# Reading a minibinder interface, swap by swap

The target is a DUF4279 domain-containing protein from Pseudomonas: MNSSTYRLTFHIQHPTIPASEIEASLSFPTRISQSSGAHRKTKSGKILEGTYACTSIIFLLHRTPLKFEETPIEKKIEESIDKLDTDYLKTLANSGGKCSFIAGVYSDQNIAFSLDLRIIERLAADKIGVKFDFYGGPE

The starting design is a 63-residue minibinder: NKHRFRAGLRALRAKGIPRERAIRLLNFLDEEEIDDMMDYLENPDAFDEFVEDLQEAVDEAEQ

This is the structural model for those sequences.
Amino acid sequence: MNSSTYRLTFHIQHPTIPASEIEASLSFPTRISQSSGAHRKTKSGKILEGTYACTSIIFLLHRTPLKFEETPIEKKIEESIDKLDTDYLKTLANSGGKCSFIAGVYSDQNIAFSLDLRIIERLAADKIGVKFDFYGGPE
Amino acid sequence: NKHRFRAGLRALRAKGIPRERAIRLLNFLDEEEIDDMMDYLENPDAFDEFVEDLQEAVDEAEQ
């Protein structure tokens, strides 16, 4: 039984378009919303030195970690693509933006999963990348 | 669970926070908050901003 879990988020970076404009086009709640050129500040309002080099948004796709065996990650990715305005995402990509799913994976043992060719084809067509962050401990 | 705590510790220490302090910071968070912090790893500005607020909150609680 594979007890490994993941959290999936959707990340958008863009050199110039403000975060508020991008947020208005997507319906997921945001975790992080930073506009290019804005002064850096923490969530509590502490002003930090410098400005953001690009617009960066992290969208929350689900609240609780998901188990690979209960919700295959390719199924969750496909479900999420179905809710995204992929025509808009392509316009972002064509103007210098980058869109990616990022999966944070928690596992204390070997895991395996596959991405269906159908999912790979959709990601490529919509110009969406996928990154995996593995948090497994050493043995 | 231990795996989340260990992942969070590794992330905080990678940013130069001493081990003892990183443990105190993590003990201030529940598992969901650790997961939220880990979501920021691919956005260094967001991670640093989260850690700034976390450090201040812990310092205030420990006065």
């Amino acid at each position: 039984m594979n007890s490994s879990t993941y959290r999936l988020t959707f990340h958008i970076q863009h050199p110039t378009i403000p975060a508020s404009e991008i947020e208005a086009s997507l319906s997921f709640p945001t975790r992080i919303s930073q506009s290019s050129g804005a002064h850096r500040k923490t969530k509590s309002g502490k002003i930090l030195e410098g400005t953001y080099a690009c617009t960066s948004i992290i969208f929350l796709l689900h609240r609780t970690p998901l188990k690979f065996e209960e919700t295959p990650i390719e199924k969750k990715i496909e479900e999420s693509i179905d809710k995204l305005d992929t025509d808009y995402l392509k316009t972002l990509a064509n103007s210098g933006g980058k869109c990616s799913f990022i999966a944070g994976v928690y596992s204390d043992q070997n895991i395996a999963f596959s991405l269906d060719l159908r999912i790979i084809e959709r990601l490529a067509a919509d110009k969406i990348g996928v990154k995996f962050d593995f948090y497994g401990g050493p043995e | 669970n231990k795996h989340r705590f260990r992942a969070g510790l590794r992330a905080l220490r990678a940013k130069g926070i001493p081990r003892e302090r990183a443990i105190r910071l993590l003990n201030f968070l529940d598992e969901e908050e650790i997961d939220d912090m880990m979501d920021y790893l691919e956005n260094p500005d967001a991670f640093d901003e989260f850690v700034e607020d976390l450090q201040e909150a812990v310092d205030e609680a420990e006065q």

The site spans target strands and loops. Binder helix 1 meets the target's Tyr106 and Tyr135, helix 3 faces its Arg7 and Arg31, and helix 4 follows its loop from Arg40 to Tyr52.

Every structure here is computed, and every gain, loss or tie is an estimate rather than a measurement. Each round swaps binder residues in the parent, the best design so far, and is judged against it.

## Round 1

Q: What does M38Y do in helix 3?

A: Predicted affinity is lower, so the parent stays. Met38 rests against target Tyr135. Tyrosine also reaches target Gly104 and Tyr106, but binder Asp35 loses its hydrogen bond to Tyr106 and binder Leu41 leaves Tyr135. The bulkier ring may displace its neighbours.

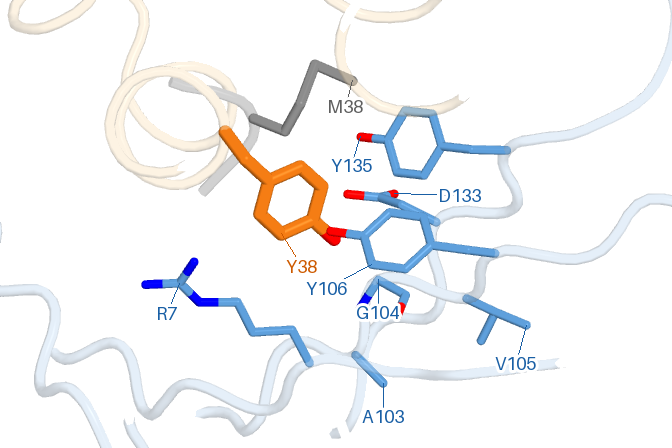
M38Y near target Gly104, Tyr106 and Tyr135, with the old side chain gray, the new one orange and target residues blue. Each close-up shows one of several predicted models, with close polar atoms joined by dashes; a bond that most other predictions lack is treated as absent in the text.

## Round 2

Q: How does E42Q, also in helix 3, fare?

A: Predicted affinity is about the same, and the parent stays. Glu42 forms a salt bridge with target Lys131 but sits near the target's negative Asp133. Neutral glutamine hydrogen-bonds to both, so lost attraction and relieved repulsion may cancel.

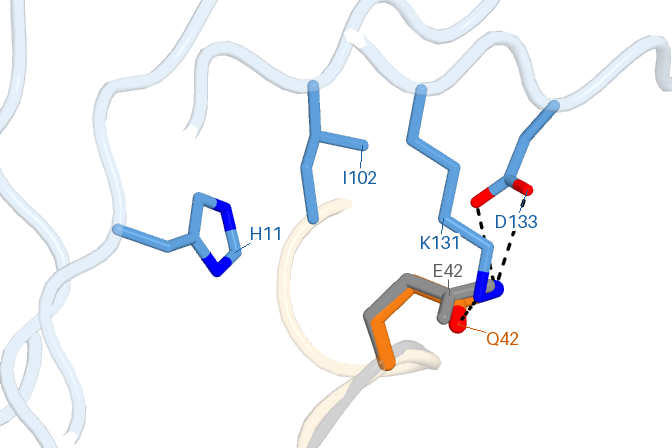
E42Q beside target Lys131 and Asp133.

## Round 3

Q: What follows from R4Y in helix 1?

A: The variant is expected to be a stronger binder and becomes the parent. Tyr4 keeps arginine's contact with target Tyr106 and adds target Arg7, where an uncharged ring plausibly fits better than another positive charge. Binder Lys2 gains a salt bridge to target Asp108, while binder Asp36 loses its bridge to Arg7.

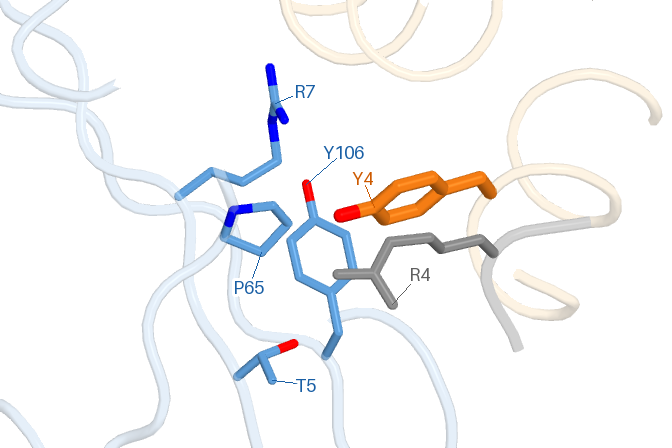
R4Y beside target Arg7 and Tyr106.

## Round 4

Q: What happens with A46S/D53S in helix 4?

A: Predicted affinity is much lower, and both swaps are dropped. Ala46 touched target Ile32, while Asp53 hydrogen-bonded to target Thr42, Ser44 and the loop backbone. The variant cannot be placed reliably. Serine may be too polar at 46 or too short at 53.

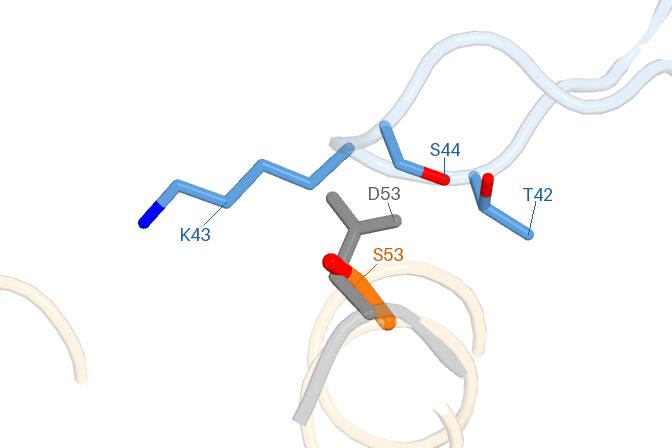
D53S with target Thr42, Lys43 and Ser44.

## Round 5

Q: How does the charge reversal E56K in helix 4 turn out?

A: A much weaker binder is expected, so Glu56 stays. It only grazes target Lys46, yet with lysine there the complex has no dependable model. Repulsion between the lysines is a possible cause.

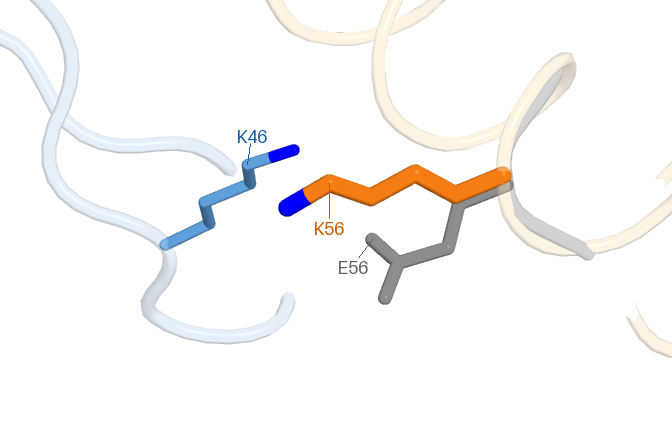
E56K near target Lys46, with the variant laid onto the parent's pose.

## Round 6

Q: What does K2R/A7Q do in helix 1?

A: Predicted affinity is far lower, and the parent stays. Lys2 paired with target Asp108, and Ala7 sat against target Tyr135. Neither replacement holds a lasting contact. Glutamine may be too large for alanine's space, though either swap could be responsible.

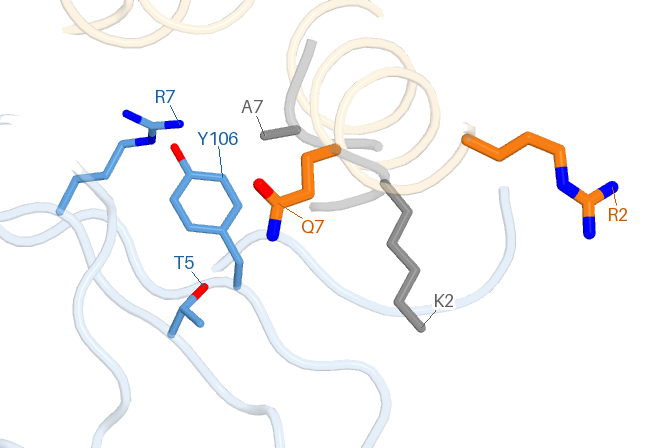
K2R/A7Q with target Thr5, Arg7 and Tyr106, the old binder laid onto the new pose.

## Round 7

Q: How does Y4M/E42Q, spanning helices 1 and 3, compare?

A: Predicted affinity is higher, and both swaps carry forward. Met4 keeps target Tyr106 but gives up target Arg7. Gln42 replaces its predecessor's charge interactions with hydrogen bonds to target Lys131 and Asp133. E42Q alone was neutral on an earlier parent, which suggests that Met4, or the combination, matters.

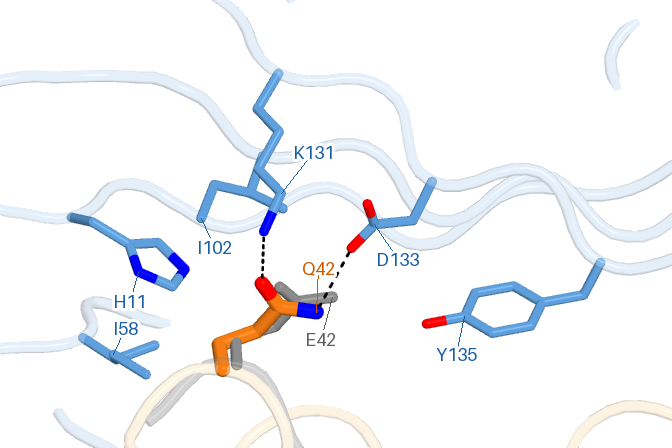
E42Q among target Ile58, Ile102, Lys131 and Asp133.

## Round 8

Q: What comes of Q42K/N43V, where helix 3 runs into a loop?

A: This is expected to be a weaker binder and is set aside. Lys42 hydrogen-bonds to target Thr9 instead of Lys131 and Asp133. Val43 trades hydrogen bonds to target Gln34 and Ser56 for contact with target Ile32 and Ile58. The new contacts apparently do not repay the lost ones.

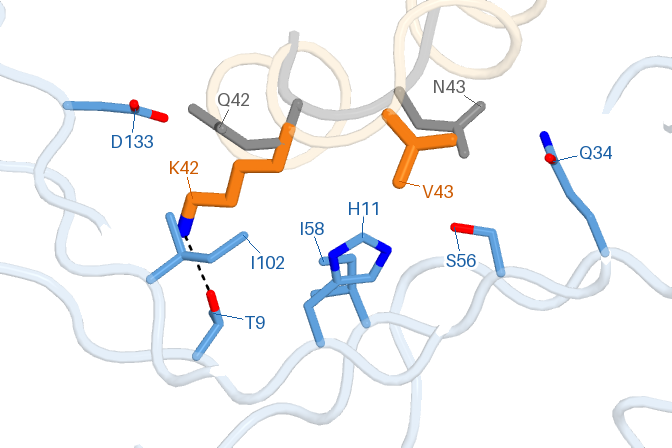
Q42K/N43V with target Thr9, Gln34, Ser56 and Asp133.

## Round 9

Q: What is the effect of Y40W/D53S, in helices 3 and 4?

A: Predicted affinity is much lower, and neither swap is kept. Tyr40 lay against target Arg31, Ile32 and Lys43, and Asp53 held the target loop around Thr42. No trustworthy pose emerges. D53S, shared with round 4, is a suspect, but tryptophan's bulk could also matter.

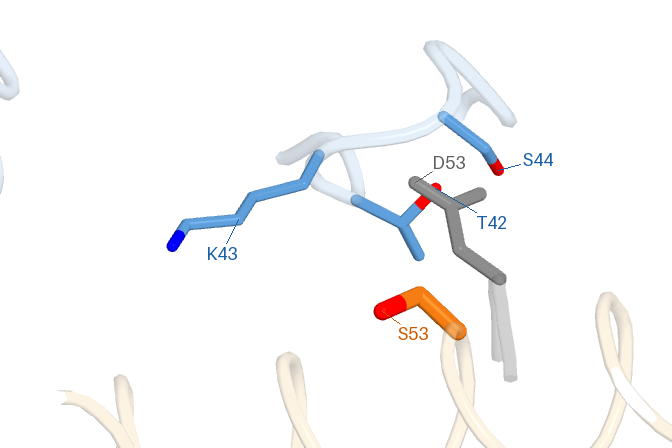
D53S beside target Thr42, Lys43 and Ser44.

## Round 10

Q: How does E49I/E52A in helix 4 fare?

A: A far weaker binder is expected, so the parent stays. Glu49 formed a salt bridge with target Arg40 and a hydrogen bond with target Tyr52, while binder Glu52 paired with target Lys46. The variant's placement is uncertain, but nonpolar side chains cannot make these bonds, which may explain the drop.

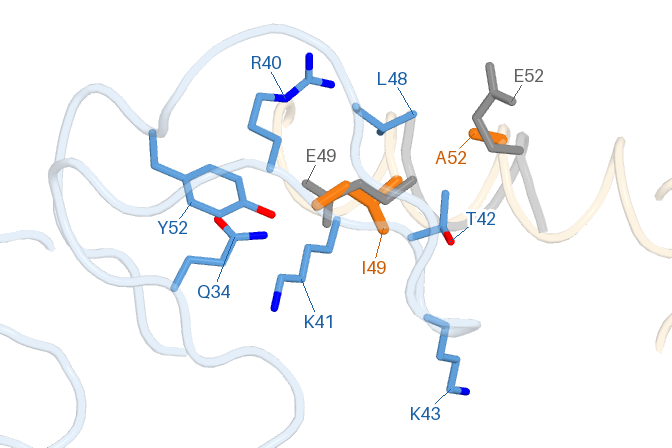
E49I/E52A with target Arg40, Leu48 and Tyr52.

## Round 11

Q: What does the loop swap N43V do alone?

A: Predicted affinity is lower, and Asn43 stays. Valine again exchanges hydrogen bonds to target Gln34 and Ser56 for packing against target Ile32 and Ile58. Binder Asp45 and Asp48 also lose contacts with target Arg40. Asparagine's polar amide may help position this whole stretch.

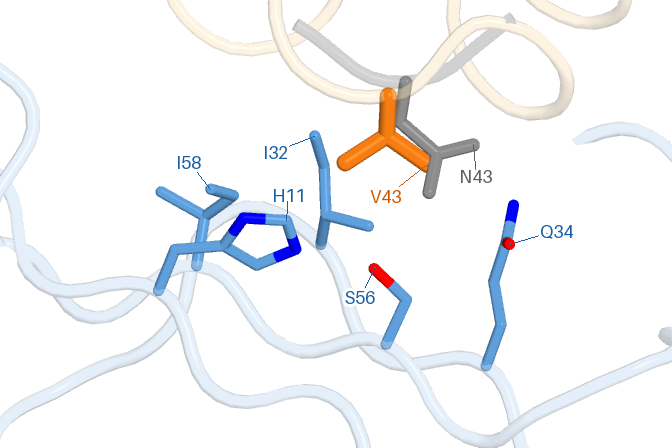
N43V among target Ile32, Gln34, Ser56 and Ile58.

## Round 12

Q: What about N43M/D53E, in that loop and helix 4?

A: The pair gives much lower predicted affinity and is dropped. Met43 touches target Gln34 and Ser56 without asparagine's hydrogen bonds. Glu53 still bonds to target Thr42 and Ser44 but misses the Lys43 backbone. Either loss could contribute, as could binder His3 leaving target Tyr135 and Gly136.

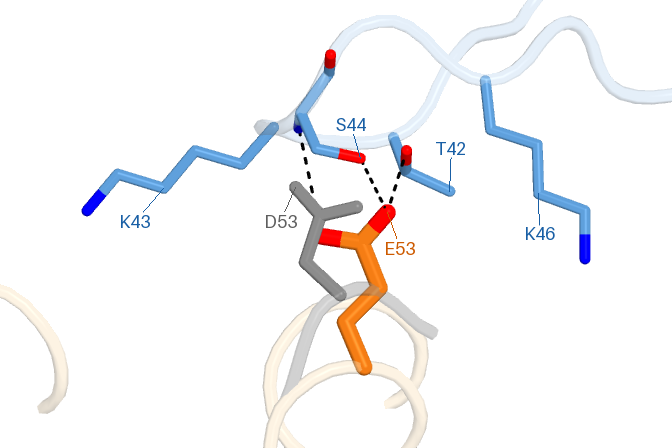
D53E with target Thr42, Lys43, Ser44 and Lys46.

## Round 13

Q: What results from D48N/D53T in helix 4?

A: The design is expected to be a much weaker binder, and the parent stays. Asp48 paired with target Arg40, and Asp53 bonded to target Thr42 through Ser44. Removing negative charge beside this basic loop is probably costly, though there is no reliable pose to show how.

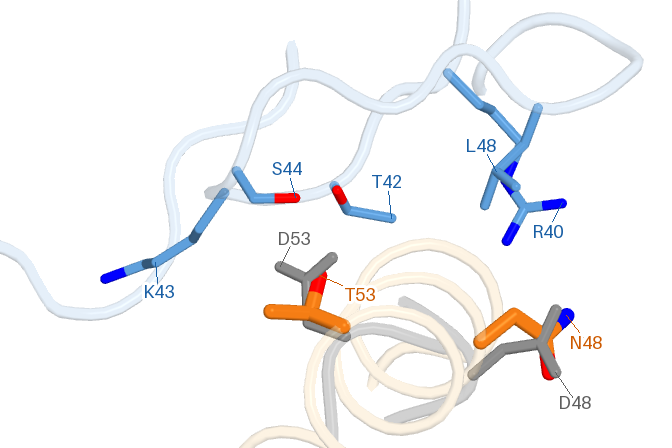
D48N/D53T near target Arg40, Thr42 and Ser44, with the variant laid onto the parent's pose.

## Round 14

Q: How does R6V/M38I, in helices 1 and 3, turn out?

A: Predicted affinity is far lower, so both swaps are discarded. Arg6 hydrogen-bonded to the backbone of target Glu139, and Met38 nestled against target Tyr106 and Tyr135. The new arrangement is unresolved. Both replacements are shorter and beta-branched, which may cost reach or helix stability.

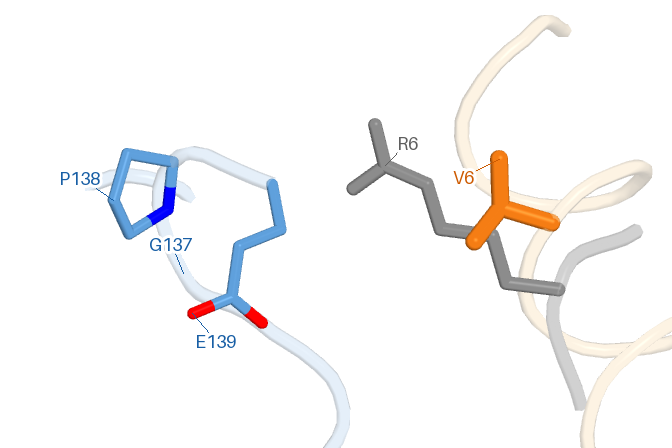
R6V near target Gly137, Pro138 and Glu139, with the variant laid onto the parent's pose.

## Round 15

Q: What does D35E/E56D do in helices 3 and 4?

A: A stronger binder is expected, and it becomes the parent. Glu35 keeps aspartate's backbone hydrogen bond to target Arg7 and its contact with target Pro65. Asp56 forms a salt bridge with target Lys46, which Glu56 only brushed. That bridge could explain the gain, but neither swap is tested alone.

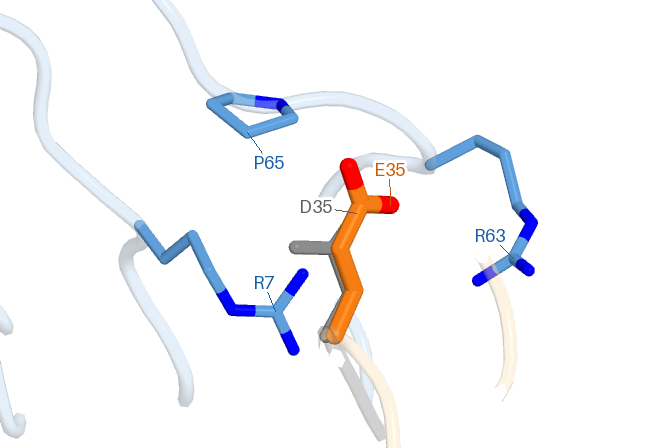
D35E beside target Arg7, Arg63 and Pro65.

## Round 16

Q: What follows from H3R in helix 1?

A: Predicted affinity is much lower, and His3 stays. Histidine lies against target Tyr106, Tyr135 and Gly136 and hydrogen-bonds to target Asp108. Arginine leaves Tyr135 and forms a salt bridge with Asp108, while binder Lys2 loses its own, suggesting competition for one partner. Binder Glu35 also loses its backbone bond to target Arg7.

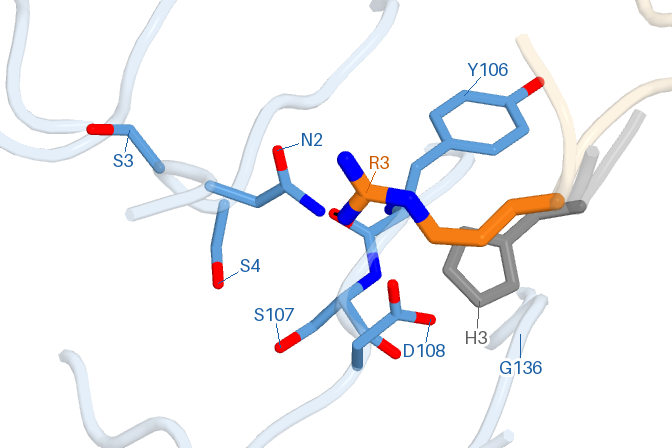
H3R with target Tyr106, Ser107, Asp108 and Gly136.

## Round 17

Q: How does Q42M/D45E, in helices 3 and 4, compare?

A: It is expected to be a far weaker binder and is not kept. Met42 touches target Lys131 and Asp133 but lacks glutamine's hydrogen bonds to them. Glu45 stays against target Arg40 without aspartate's salt bridge. Packing alone seems a poor substitute at one or both positions.

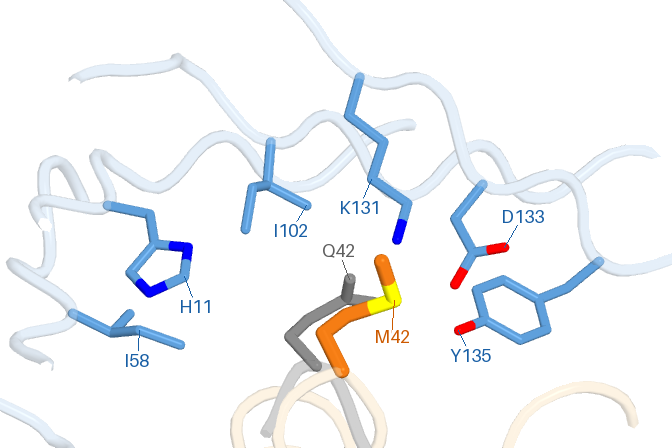
Q42M among target Ile102, Lys131 and Asp133.

## Round 18

Q: What happens with D39E/D45E in the same helices?

A: Predicted affinity is much lower, leaving the parent in place. Glu39 retains the salt bridges to target Arg7 and Arg31, but Glu45 loses target Arg40 and touches only target Tyr52. Charge is unchanged, so the added length probably upsets the fit.

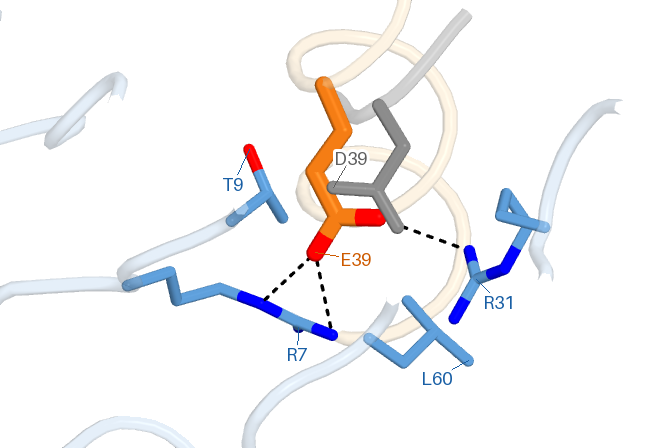
D39E with target Arg7, Thr9 and Arg31.

## Round 19

Q: What does R6A/D39E do in helices 1 and 3?

A: A much weaker binder is expected, and the parent stays. Arg6 skimmed target Gly136 through Glu139, whereas alanine makes no stable contact. Glu39 again keeps its salt bridges, but binder Glu35 and Asp45 lose backbone hydrogen bonds to target Arg7 and Arg40, respectively. These modest changes do not clearly explain so large a drop.

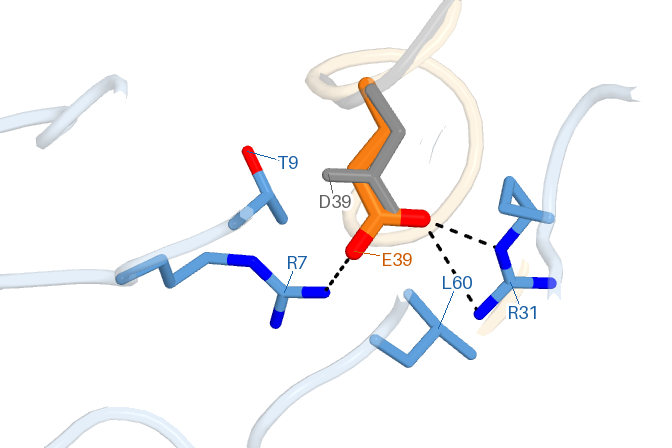
D39E beside target Arg7, Thr9, Arg31 and Leu60.

## The resulting design

The best design comes from round 15 and carries R4M/D35E/E42Q/E56D. Its interface is modelled with confidence, and its predicted affinity is much higher than the starting design's.

Its sequence is: NKHMFRAGLRALRAKGIPRERAIRLLNFLDEEEIEDMMDYLQNPDAFDEFVEDLQDAVDEAEQ

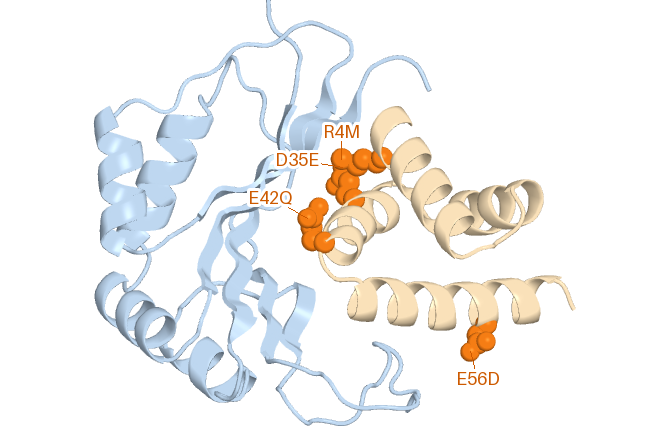
The final complex, with the target pale blue, the binder pale orange and side chains that differ from the start as orange spheres.

## What this target wants

Around target Tyr106 and Tyr135, the predictions favor binder His3, small Ala7 and flexible, nonpolar Met4 and Met38, with binder Lys2 pairing with target Asp108. In the middle, they favor binder Asp39 between target Arg7 and Arg31, Tyr40 against target Ile32, and hydrogen-bonding amides at binder positions 42 and 43. Along the target's basic loop, they favor an acidic helix 4 bearing Asp45, Glu49, Glu52, Asp53 and Asp56.

Single swaps argue against arginine at binder position 3, tyrosine at 38, valine at 43 and lysine at 56. Paired swaps suggest, less directly, that replacing Asp53, stripping acids from helix 4 or lengthening Asp39 or Asp45 should be avoided. Overall, the predictions favor polar partners of suitable charge and length over extra packing.